Q: How does a binder grip a surface where carboxylates, which are costly to strip of water, surround a small nonpolar patch? That is the problem at this site on a DUF551 domain-containing protein from Snodgrassella.

The target sequence: MNDELKDFEQEIYKKIIAGEELSDDELREVIDCFEVDEEVTDKNRWDEDVQTIVRLNDKYYAIDWRRGLTENQDNSFGNQPYEVLKRTKTVTDWVPV

The starting minibinder, 89 residues long: GAREIARYIEEIRKMRLSKEKRQKAFVFSVLFEKYMAALEATGGGVSREYREEAIRRMREALQRLLEAAEREGNERLAEIARELIRILQ

Predicted complex (target, then binder):
């Protein structure tokens, strides 16, 4: 990982552990740099609600946000990152031959 | 100049890019902001060694961004990366 990215990761992690709020710009950059998964939880004409999972120092944090679907639609962030745990479950699926 | 570089950074931020390209663009933007902050703090009085190393690192980051853009066929991003490299000669 690039040194600048490592420095940014550590800066963000320290803020989260200290309970300091991240700015909207910081939240967007964290998503851009450290996203490992996402789920669209609602979709509208101009935007969508997304849960993004980011990995910071081998821990996982969820960020719930609203993503604009056009270049003229702003993103909005209502919550700060909160820690989540990775859980794997097995499901059975039946596919045609 | 610095204003032109800032405009390109903002254009890149509006693009829908893969994670790889977003990370490479972020690295360049951080290096540029660090350099501009140093110029402001010193009234333009950074050492020649500092300036040369900062420019080298910025050009290296832009080269990696250009390679990623070319690999994925993003011609506009490739054009921007080439222009930024030229500005930083």
């Amino acid at each position: 990982m690039n040194d600048e990215l490592k420095d940014f990761e550590q800066e963000i992690y320290k803020k989260i552990i200290a309970g300091e709020e991240l700015s909207d710009d910081e939240l967007r950059e964290v998503i851009d740099c450290f996203e490992v998964d996402e789920e669209v939880t609602d979709k509208n004409r101009w935007d969508e609600d997304v849960q993004t999972i980011v990995r910071l120092n081998d821990k996982y944090y969820a960020i719930d946000w609203r993503r604009g679907l056009t270049e003229n639609q702003d993103n909005s962030f209502g919550n700060q990152p909160y820690e989540v745990l990775k859980r794997t479950k097995t499901v059975t699926d039946w596919v045609p031959v | 100049g610095a204003r032109e570089i800032a405009r390109y950074i903002e254009e890149i931020r509006k693009m829908r890019l893969s994670k790889e390209k977003r990370q490479k663009a972020f690295v360049f933007s951080v290096l540029f902001e660090k350099y501009m902050a140093a110029l402001e703090a010193t009234g333009g009085g950074v050492s020649r060694e500092y300036r040369e190393e900062a420019i080298r690192r910025m050009r290296e980051a832009l080269q990696r961004l250009l390679e990623a853009a070319e690999r994925e066929g993003n011609e506009r991003l490739a054009e921007i990366a080439r222009e930024l490299i030229r500005i930083l000669q």

A: The starting design relies mostly on helix 2. Its Gln23, Phe26 and Val27 cover the patch formed by target Leu5, Phe8 and Cys33, while its Arg22 pairs with target Asp32. From helix 3, Arg57 reaches target Glu4. All structures here, and every gain, loss or neutral effect, are computed rather than measured.

Q: What happens in the first trial, with Lys19Ser, Phe26Gln and Arg57His?

A: They are predicted to weaken binding, so the start remains the reference, the best design so far. No reliable pose emerges. Binder Phe26 originally lies against target Leu5, Phe8, Glu29 and Cys33, a largely nonpolar surface that probably suits an amide less. Lys19's hydrogen bond to the target Glu35 backbone and Arg57's salt bridge are also at stake.

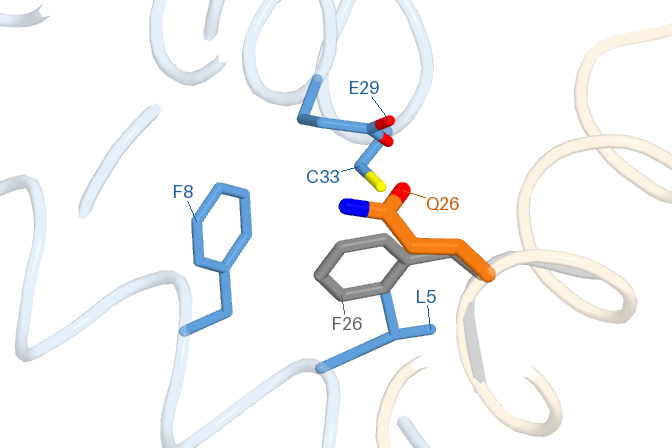
Phe26Gln is overlaid on the earlier pose, with the old side chain gray, the new one orange, and target Leu5, Phe8, Glu29 and Cys33 blue. Each close-up shows one of several predicted models, with close polar atoms joined by dashes; the discussion ignores those that don't recur across predictions.

Q: What about Met15Gln with Val30Arg?

A: That is a large predicted gain, and both mutations enter the reference. On helix 2, Val30 only grazes target Glu4, whereas arginine forms salt bridges with Glu4 and Glu11 and rests against Phe8. A long chain with a positive tip suits this border between nonpolar and acidic surface. Binder Lys34 also gains a bridge to target Glu4, although binder Glu33 now sits near the like charge of target Glu29. Loop position 15 makes no lasting contact either way, so Arg30 is the likelier cause, though it is not tested alone.

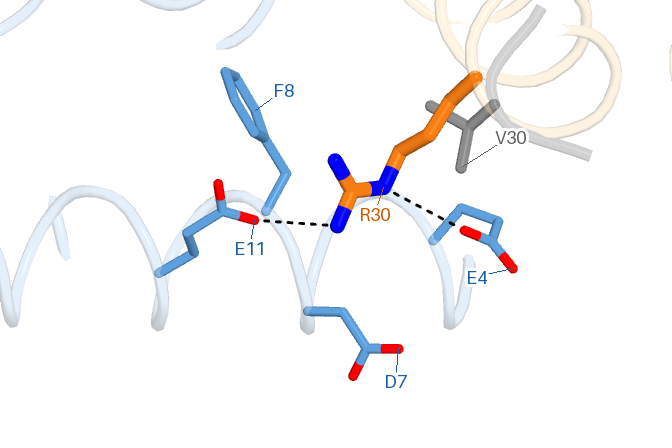
Val30Arg is shown with target Glu4, Asp7, Phe8 and Glu11.

Q: How do Arg22Glu and Lys34Gly fare?

A: They are expected to hurt badly, and the binder cannot be placed with confidence. In the reference, Arg22 bridges to target Asp32 and Glu35, so glutamate would presumably be repelled. Glycine removes the charge that Lys34 offers target Glu4 and may also loosen helix 2.

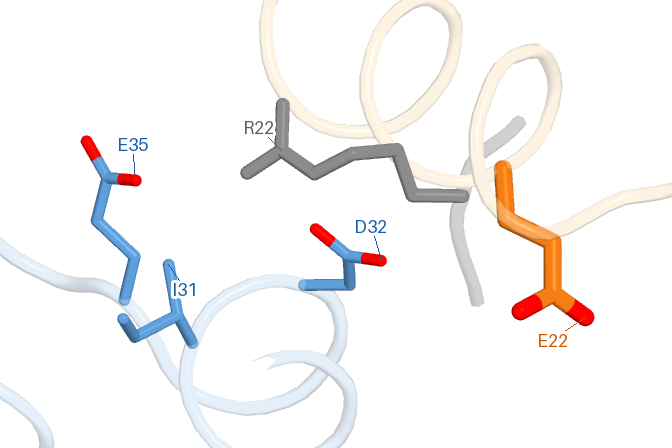
Arg22Glu appears beside target Ile31, Asp32 and Glu35.

Q: And Val27Leu with Arg30Asn?

A: Predicted affinity is much lower, with no dependable pose. Asparagine is neutral and probably too short to span target Glu4 and Glu11. Leucine stays nonpolar where Val27 meets target Asn2, Glu4 and Leu5, but the effect of its extra bulk cannot be separated out.

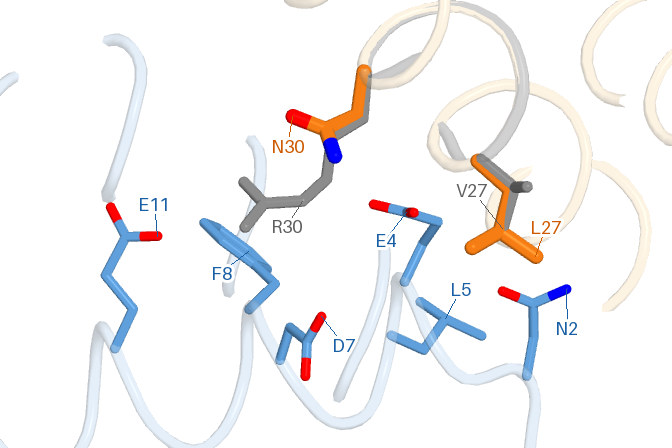
Val27Leu and Arg30Asn are laid onto the earlier pose near target Glu4, Leu5, Phe8 and Glu11.

Q: What comes of Arg13Glu and Gln23Phe?

A: The pair is inferior by the score. Position 13, on helix 1, loses its salt bridge to target Glu29. Gln23 normally touches target Leu5 and hydrogen-bonds to the Cys33 backbone, a bond that a phenyl ring cannot make. The ring instead meets target Phe8, Glu29 and Cys33 in a different pose, and this new packing apparently fails to repay the losses.

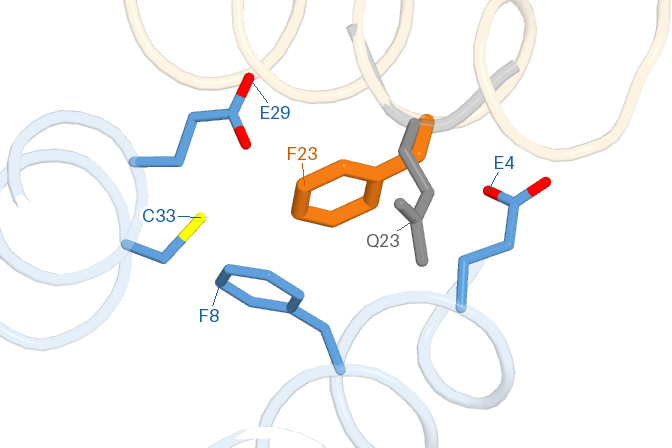
Gln23Phe is shown with target Glu4, Phe8, Glu29 and Cys33, with the old binder laid onto the new pose.

Q: Where do Lys19Leu, Lys21Ala and Leu31Ile lead?

A: Predicted binding is about unchanged, and the reference stays. Position 19 trades its hydrogen bond to the target Glu35 backbone for packing against Cys33. Ile31 still touches target Glu4, and position 21 has no steady contact. Elsewhere, binder Arg13 gains a backbone hydrogen bond to target Arg28, while Val27 loses touch with target Asn2 and Leu5. These changes may roughly cancel.

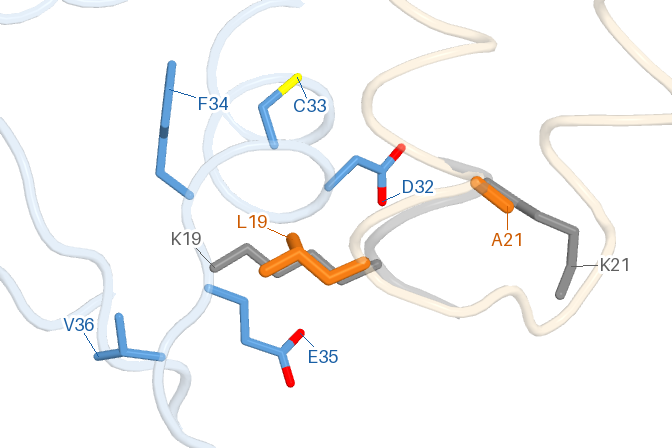
Lys19Leu and Lys21Ala are drawn with the target stretch from Asp32 to Val36.

Q: What do Val27Ser and Arg30Trp do?

A: They bring a large predicted loss and leave the pose uncertain. Tryptophan offers plenty of surface but no charge for target Glu4 and Glu11. Serine puts a small polar group where valine covers target Leu5, so packing probably suffers too.

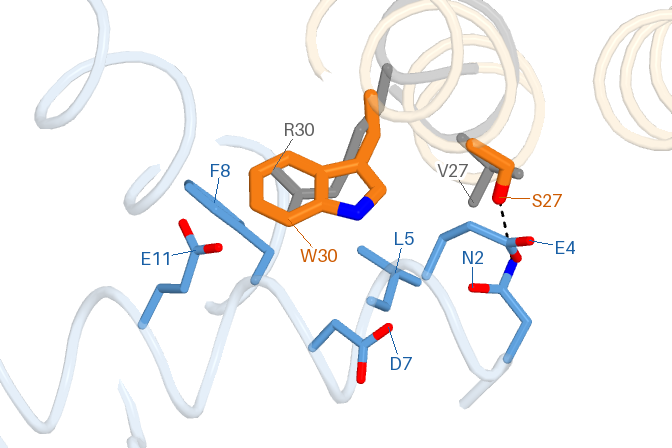
Arg30Trp and Val27Ser appear with target Glu4, Leu5, Asp7, Phe8 and Glu11.

Q: Suppose the mutations are Phe26Arg and Val27Asn?

A: Binding is predicted to weaken sharply. Without a trustworthy pose the reason is an inference, but both original side chains lie on target Leu5, and both replacements are polar. Even on an acidic target, arginine may be a poor substitute for a ring over the nonpolar patch.

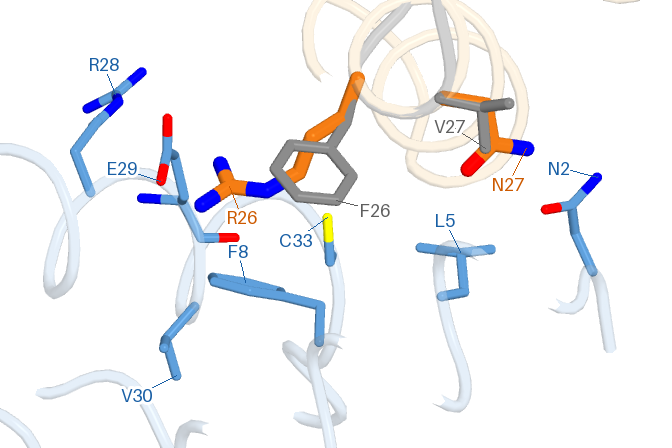
Phe26Arg and Val27Asn are overlaid on the earlier pose beside target Leu5, Phe8, Glu29 and Cys33.

Q: How does Leu31Ile with Lys34Glu compare?

A: It is far inferior by the score. Ile31 only brushes target Glu4, and Glu34 gives up lysine's salt bridge to it. Binder Arg30 also loses its bridge to that glutamate, as does Arg13 with target Glu29. Since Leu31Ile also appears in the neutral trial, the charge reversal is the stronger suspect.

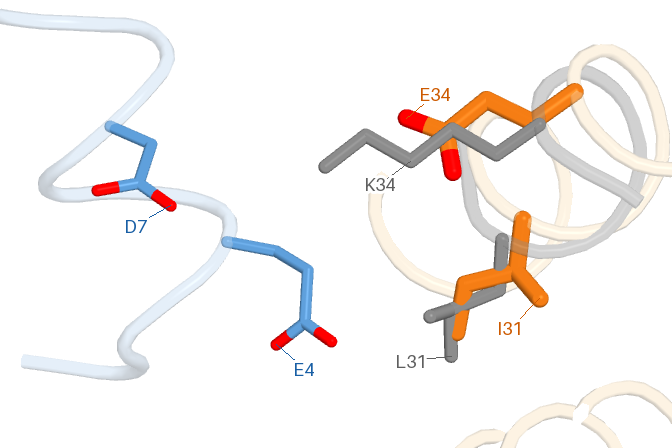
Leu31Ile and Lys34Glu are shown with target Glu4 and Asp7.

Q: What about Lys14Arg, Arg22Lys and Arg57Ser?

A: Together they are expected to hurt greatly. Lys22 keeps the salt bridge to target Asp32, but lacks arginine's hydrogen bond to that residue's backbone and its bridge to Glu35. Arginine's broad guanidinium can engage several partners more readily than lysine's amine. Ser57 also lets go of target Glu4, so the cost may be shared. Position 14 makes no steady contact in either form.

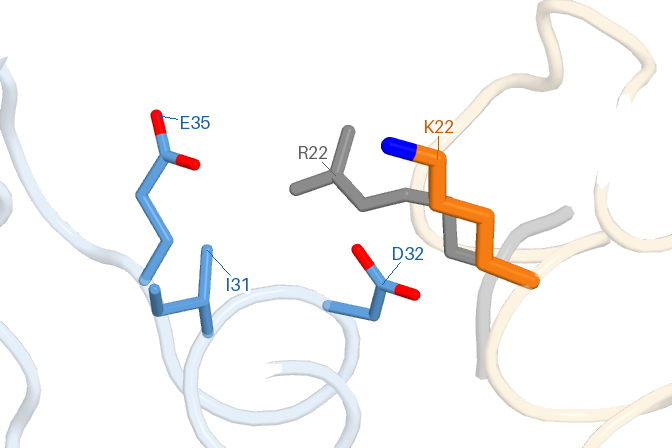
Arg22Lys is drawn beside target Ile31, Asp32 and Glu35.

Q: And Gln23Trp with Val27Gln?

A: The predicted loss is large. Trp23 spreads over target Glu4, Phe8, Glu29 and Cys33 but drops the backbone hydrogen bond, and Gln27 retains only target Glu4. The pose shifts, separating binder Arg13 from target Glu29 and breaking the bond from Lys19 to target Glu35. Accommodating the big ring may displace the rest of the interface.

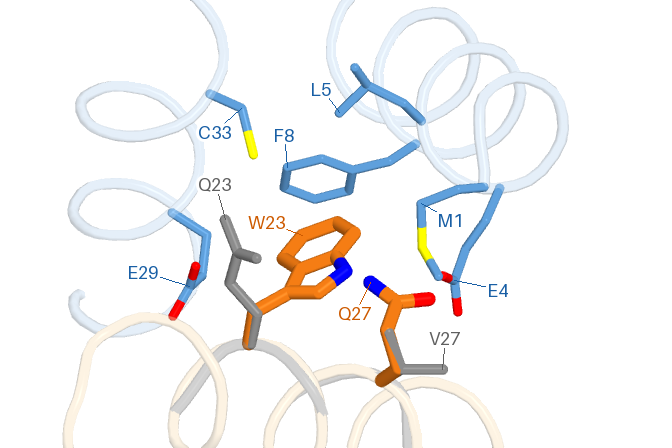
Gln23Trp and Val27Gln appear near target Glu4, Leu5, Phe8, Glu29 and Cys33, with the old binder laid onto the new pose.

Q: What follows from Arg30Ile and Leu31Tyr?

A: Predicted affinity is far lower, and no convincing pose is found. Isoleucine returns position 30 to a branched hydrocarbon, unable to pair with target Glu4 or Glu11. Tyrosine might also crowd the spot where Leu31 meets target Glu4.

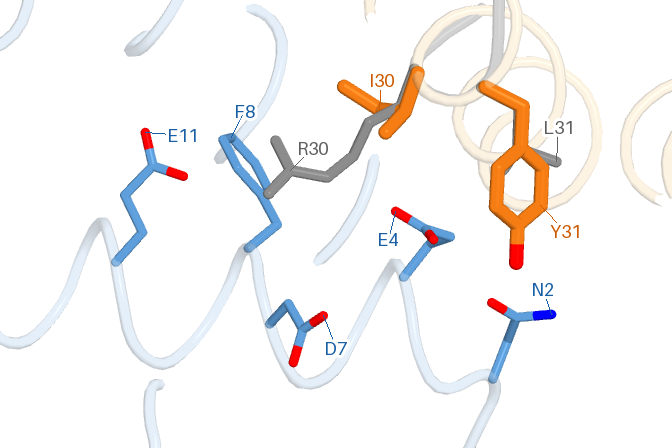
Arg30Ile and Leu31Tyr are laid onto the earlier pose with target Glu4, Asp7, Phe8 and Glu11.

Q: How about Gln23Trp, Val27His and Arg30Lys?

A: This combination is predicted to weaken binding greatly, with the pose unresolved. Lysine preserves the charge at position 30, but Gln23's hydrogen-bonding amide and Val27's compact nonpolar group both disappear from beside target Leu5. The trial therefore cannot tell us whether lysine alone would serve.

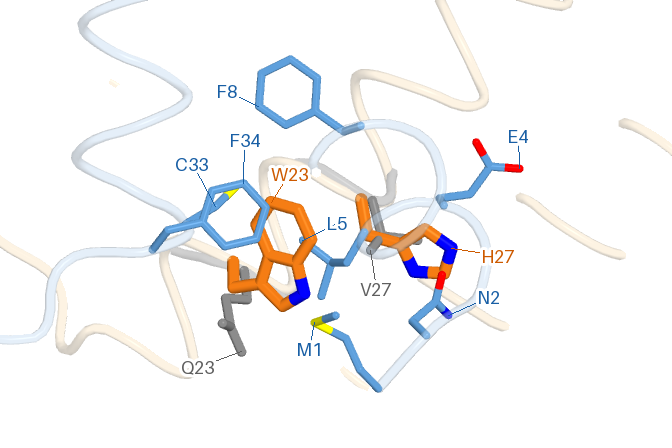
Gln23Trp and Val27His are overlaid on the earlier pose near target Glu4, Leu5, Phe8 and Cys33.

Q: What is the result of Arg22Asn, Phe26Asp and Arg30His?

A: It is a predicted loss. The binder adopts a different pose, in which Asn22 leaves target Asp32 and Glu35 and just skims Glu4. Asp26 lies against that same glutamate, like charge against like, and His30 touches target Leu5 in place of arginine's salt bridges. The original arrangement seems to depend on at least some of these side chains.

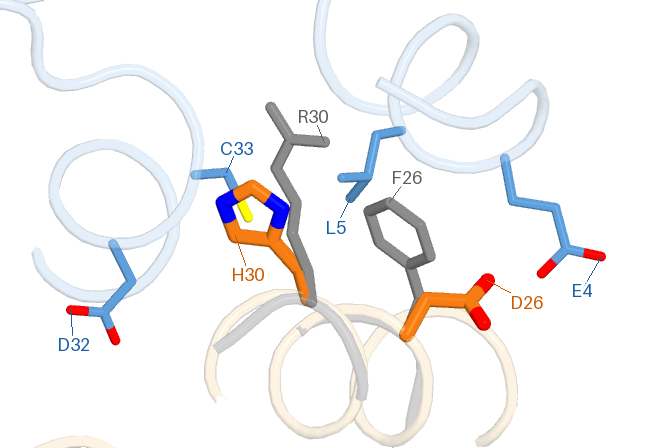
Arg30His and Phe26Asp are shown with target Glu4, Leu5, Asp32 and Cys33, with the old binder laid onto the new pose.

Q: And Lys19Tyr with Arg22Lys?

A: By the score, that is much inferior to the reference. Tyr19 exchanges the bond to target Glu35 for packing on Cys33 and a hydrogen bond to its backbone. Lys22 again holds target Asp32 without arginine's additional bonds, and now sits near the positive target Arg28. Both trials containing Arg22Lys point to a preference for arginine, though neither isolates it.

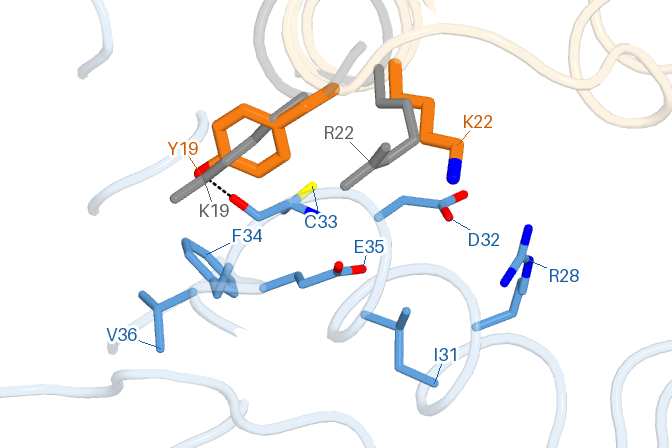
Lys19Tyr and Arg22Lys appear with target Arg28, Asp32, Cys33 and Glu35.

Q: What do Lys19Leu, Glu33His and Glu75Pro do?

A: They are predicted to strengthen binding, and all three join the reference. Leu19 rests on target Cys33, and binder Arg13 again gains its backbone hydrogen bond to target Arg28. His33 makes no steady contact but removes a negative charge near target Glu29. Since Lys19Leu also occurs in the neutral trial, relief of that repulsion is a plausible, unproven explanation. Pro75, on helix 4, has no contacts that would explain an effect.

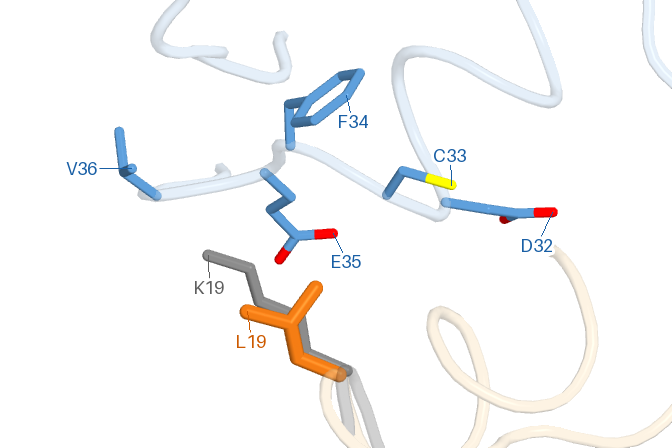
Lys19Leu is drawn with target Asp32, Cys33, Phe34, Glu35 and Val36.

Q: From that reference, how do Arg22Tyr, Arg30Tyr and Lys34His fare?

A: They are expected to hurt severely, and no reliable pose remains. In this reference, Arg22 bridges to target Glu35, Arg30 to target Glu4, Asp7 and Glu11, and Lys34 to target Glu4 and Asp7. Largely neutral rings presumably cannot replace that charge pairing.

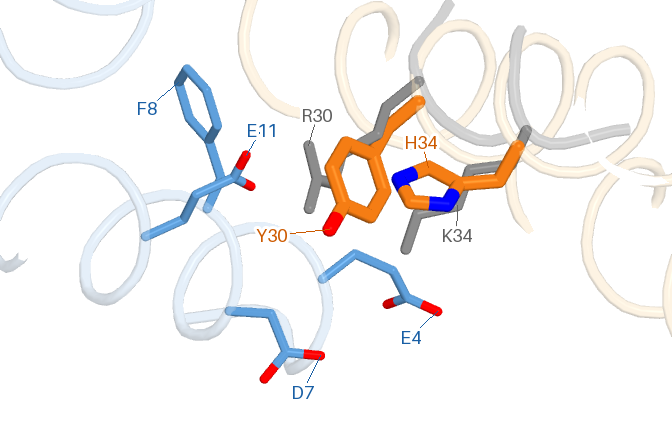
Arg30Tyr and Lys34His are shown beside target Glu4, Asp7, Phe8 and Glu11.

Q: What about Leu19Tyr with Phe26Val?

A: Predicted affinity is much lower. Val26 touches target Glu29, Asp32 and Cys33 but no longer reaches Leu5 or Phe8, and binder Arg22 loses its hydrogen bond to the target Asp32 backbone. Tyr19 packs more widely and bonds to the target Cys33 backbone, while binder Arg16 and Arg30 gain links to target Gly68 and Glu29, respectively. These additions apparently cannot make up for poorer coverage of the nonpolar patch.

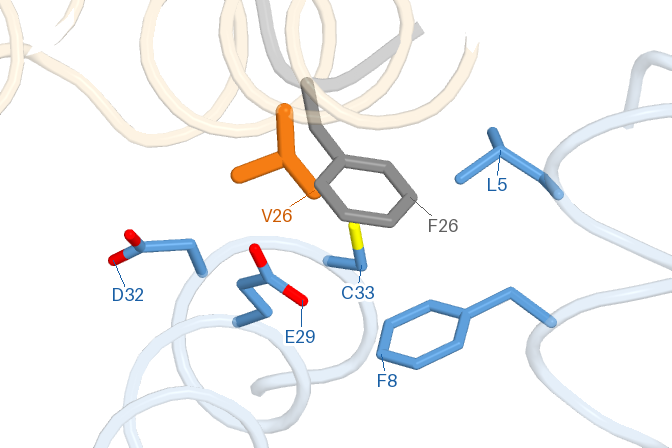
Phe26Val appears with target Leu5, Phe8, Glu29, Asp32 and Cys33.

Q: Which design is best overall?

A: The one carrying Met15Gln, Lys19Leu, Val30Arg, Glu33His and Glu75Pro. It is far superior to the start by the score, and its interface is modelled with confidence.

Its sequence: GAREIARYIEEIRKQRLSLEKRQKAFVFSRLFHKYMAALEATGGGVSREYREEAIRRMREALQRLLEAAEREGNPRLAEIARELIRILQ

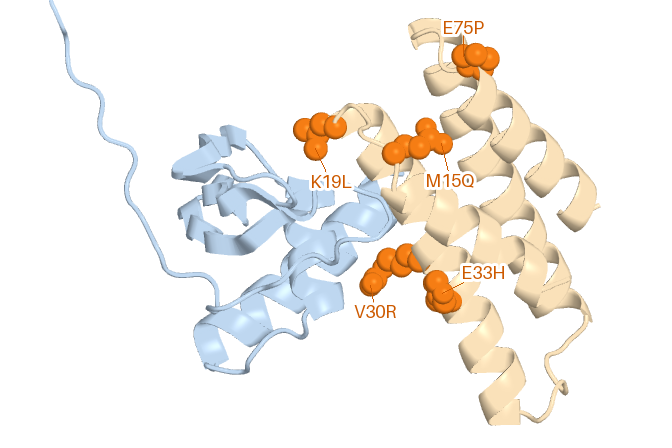
The whole final complex shows the target in pale blue and the binder in pale orange, with side chains that differ from the start as orange spheres.

Q: So what does this target want from a binder?

A: The predictions favor a helix with a nonpolar middle and positive charge on either side. Centrally, they favor aromatic Phe26 over target Leu5 and Phe8, compact Val27 beside it, and Gln23 bonding to the target Cys33 backbone, with leucines at binder positions 19 and 31 packing at the edges. On one side, Arg22 engages target Asp32 and Glu35. On the other, Arg30, Lys34 and Arg57 meet the acidic cluster of target Glu4, Asp7 and Glu11.

They disfavor acidic residues facing the target's carboxylates, bulky rings at binder position 23, small or polar replacements at 26, polar ones at 27, and loss of positive charge at 22, 30 or 34. Because the mutations come in groups, each of these preferences remains an inference.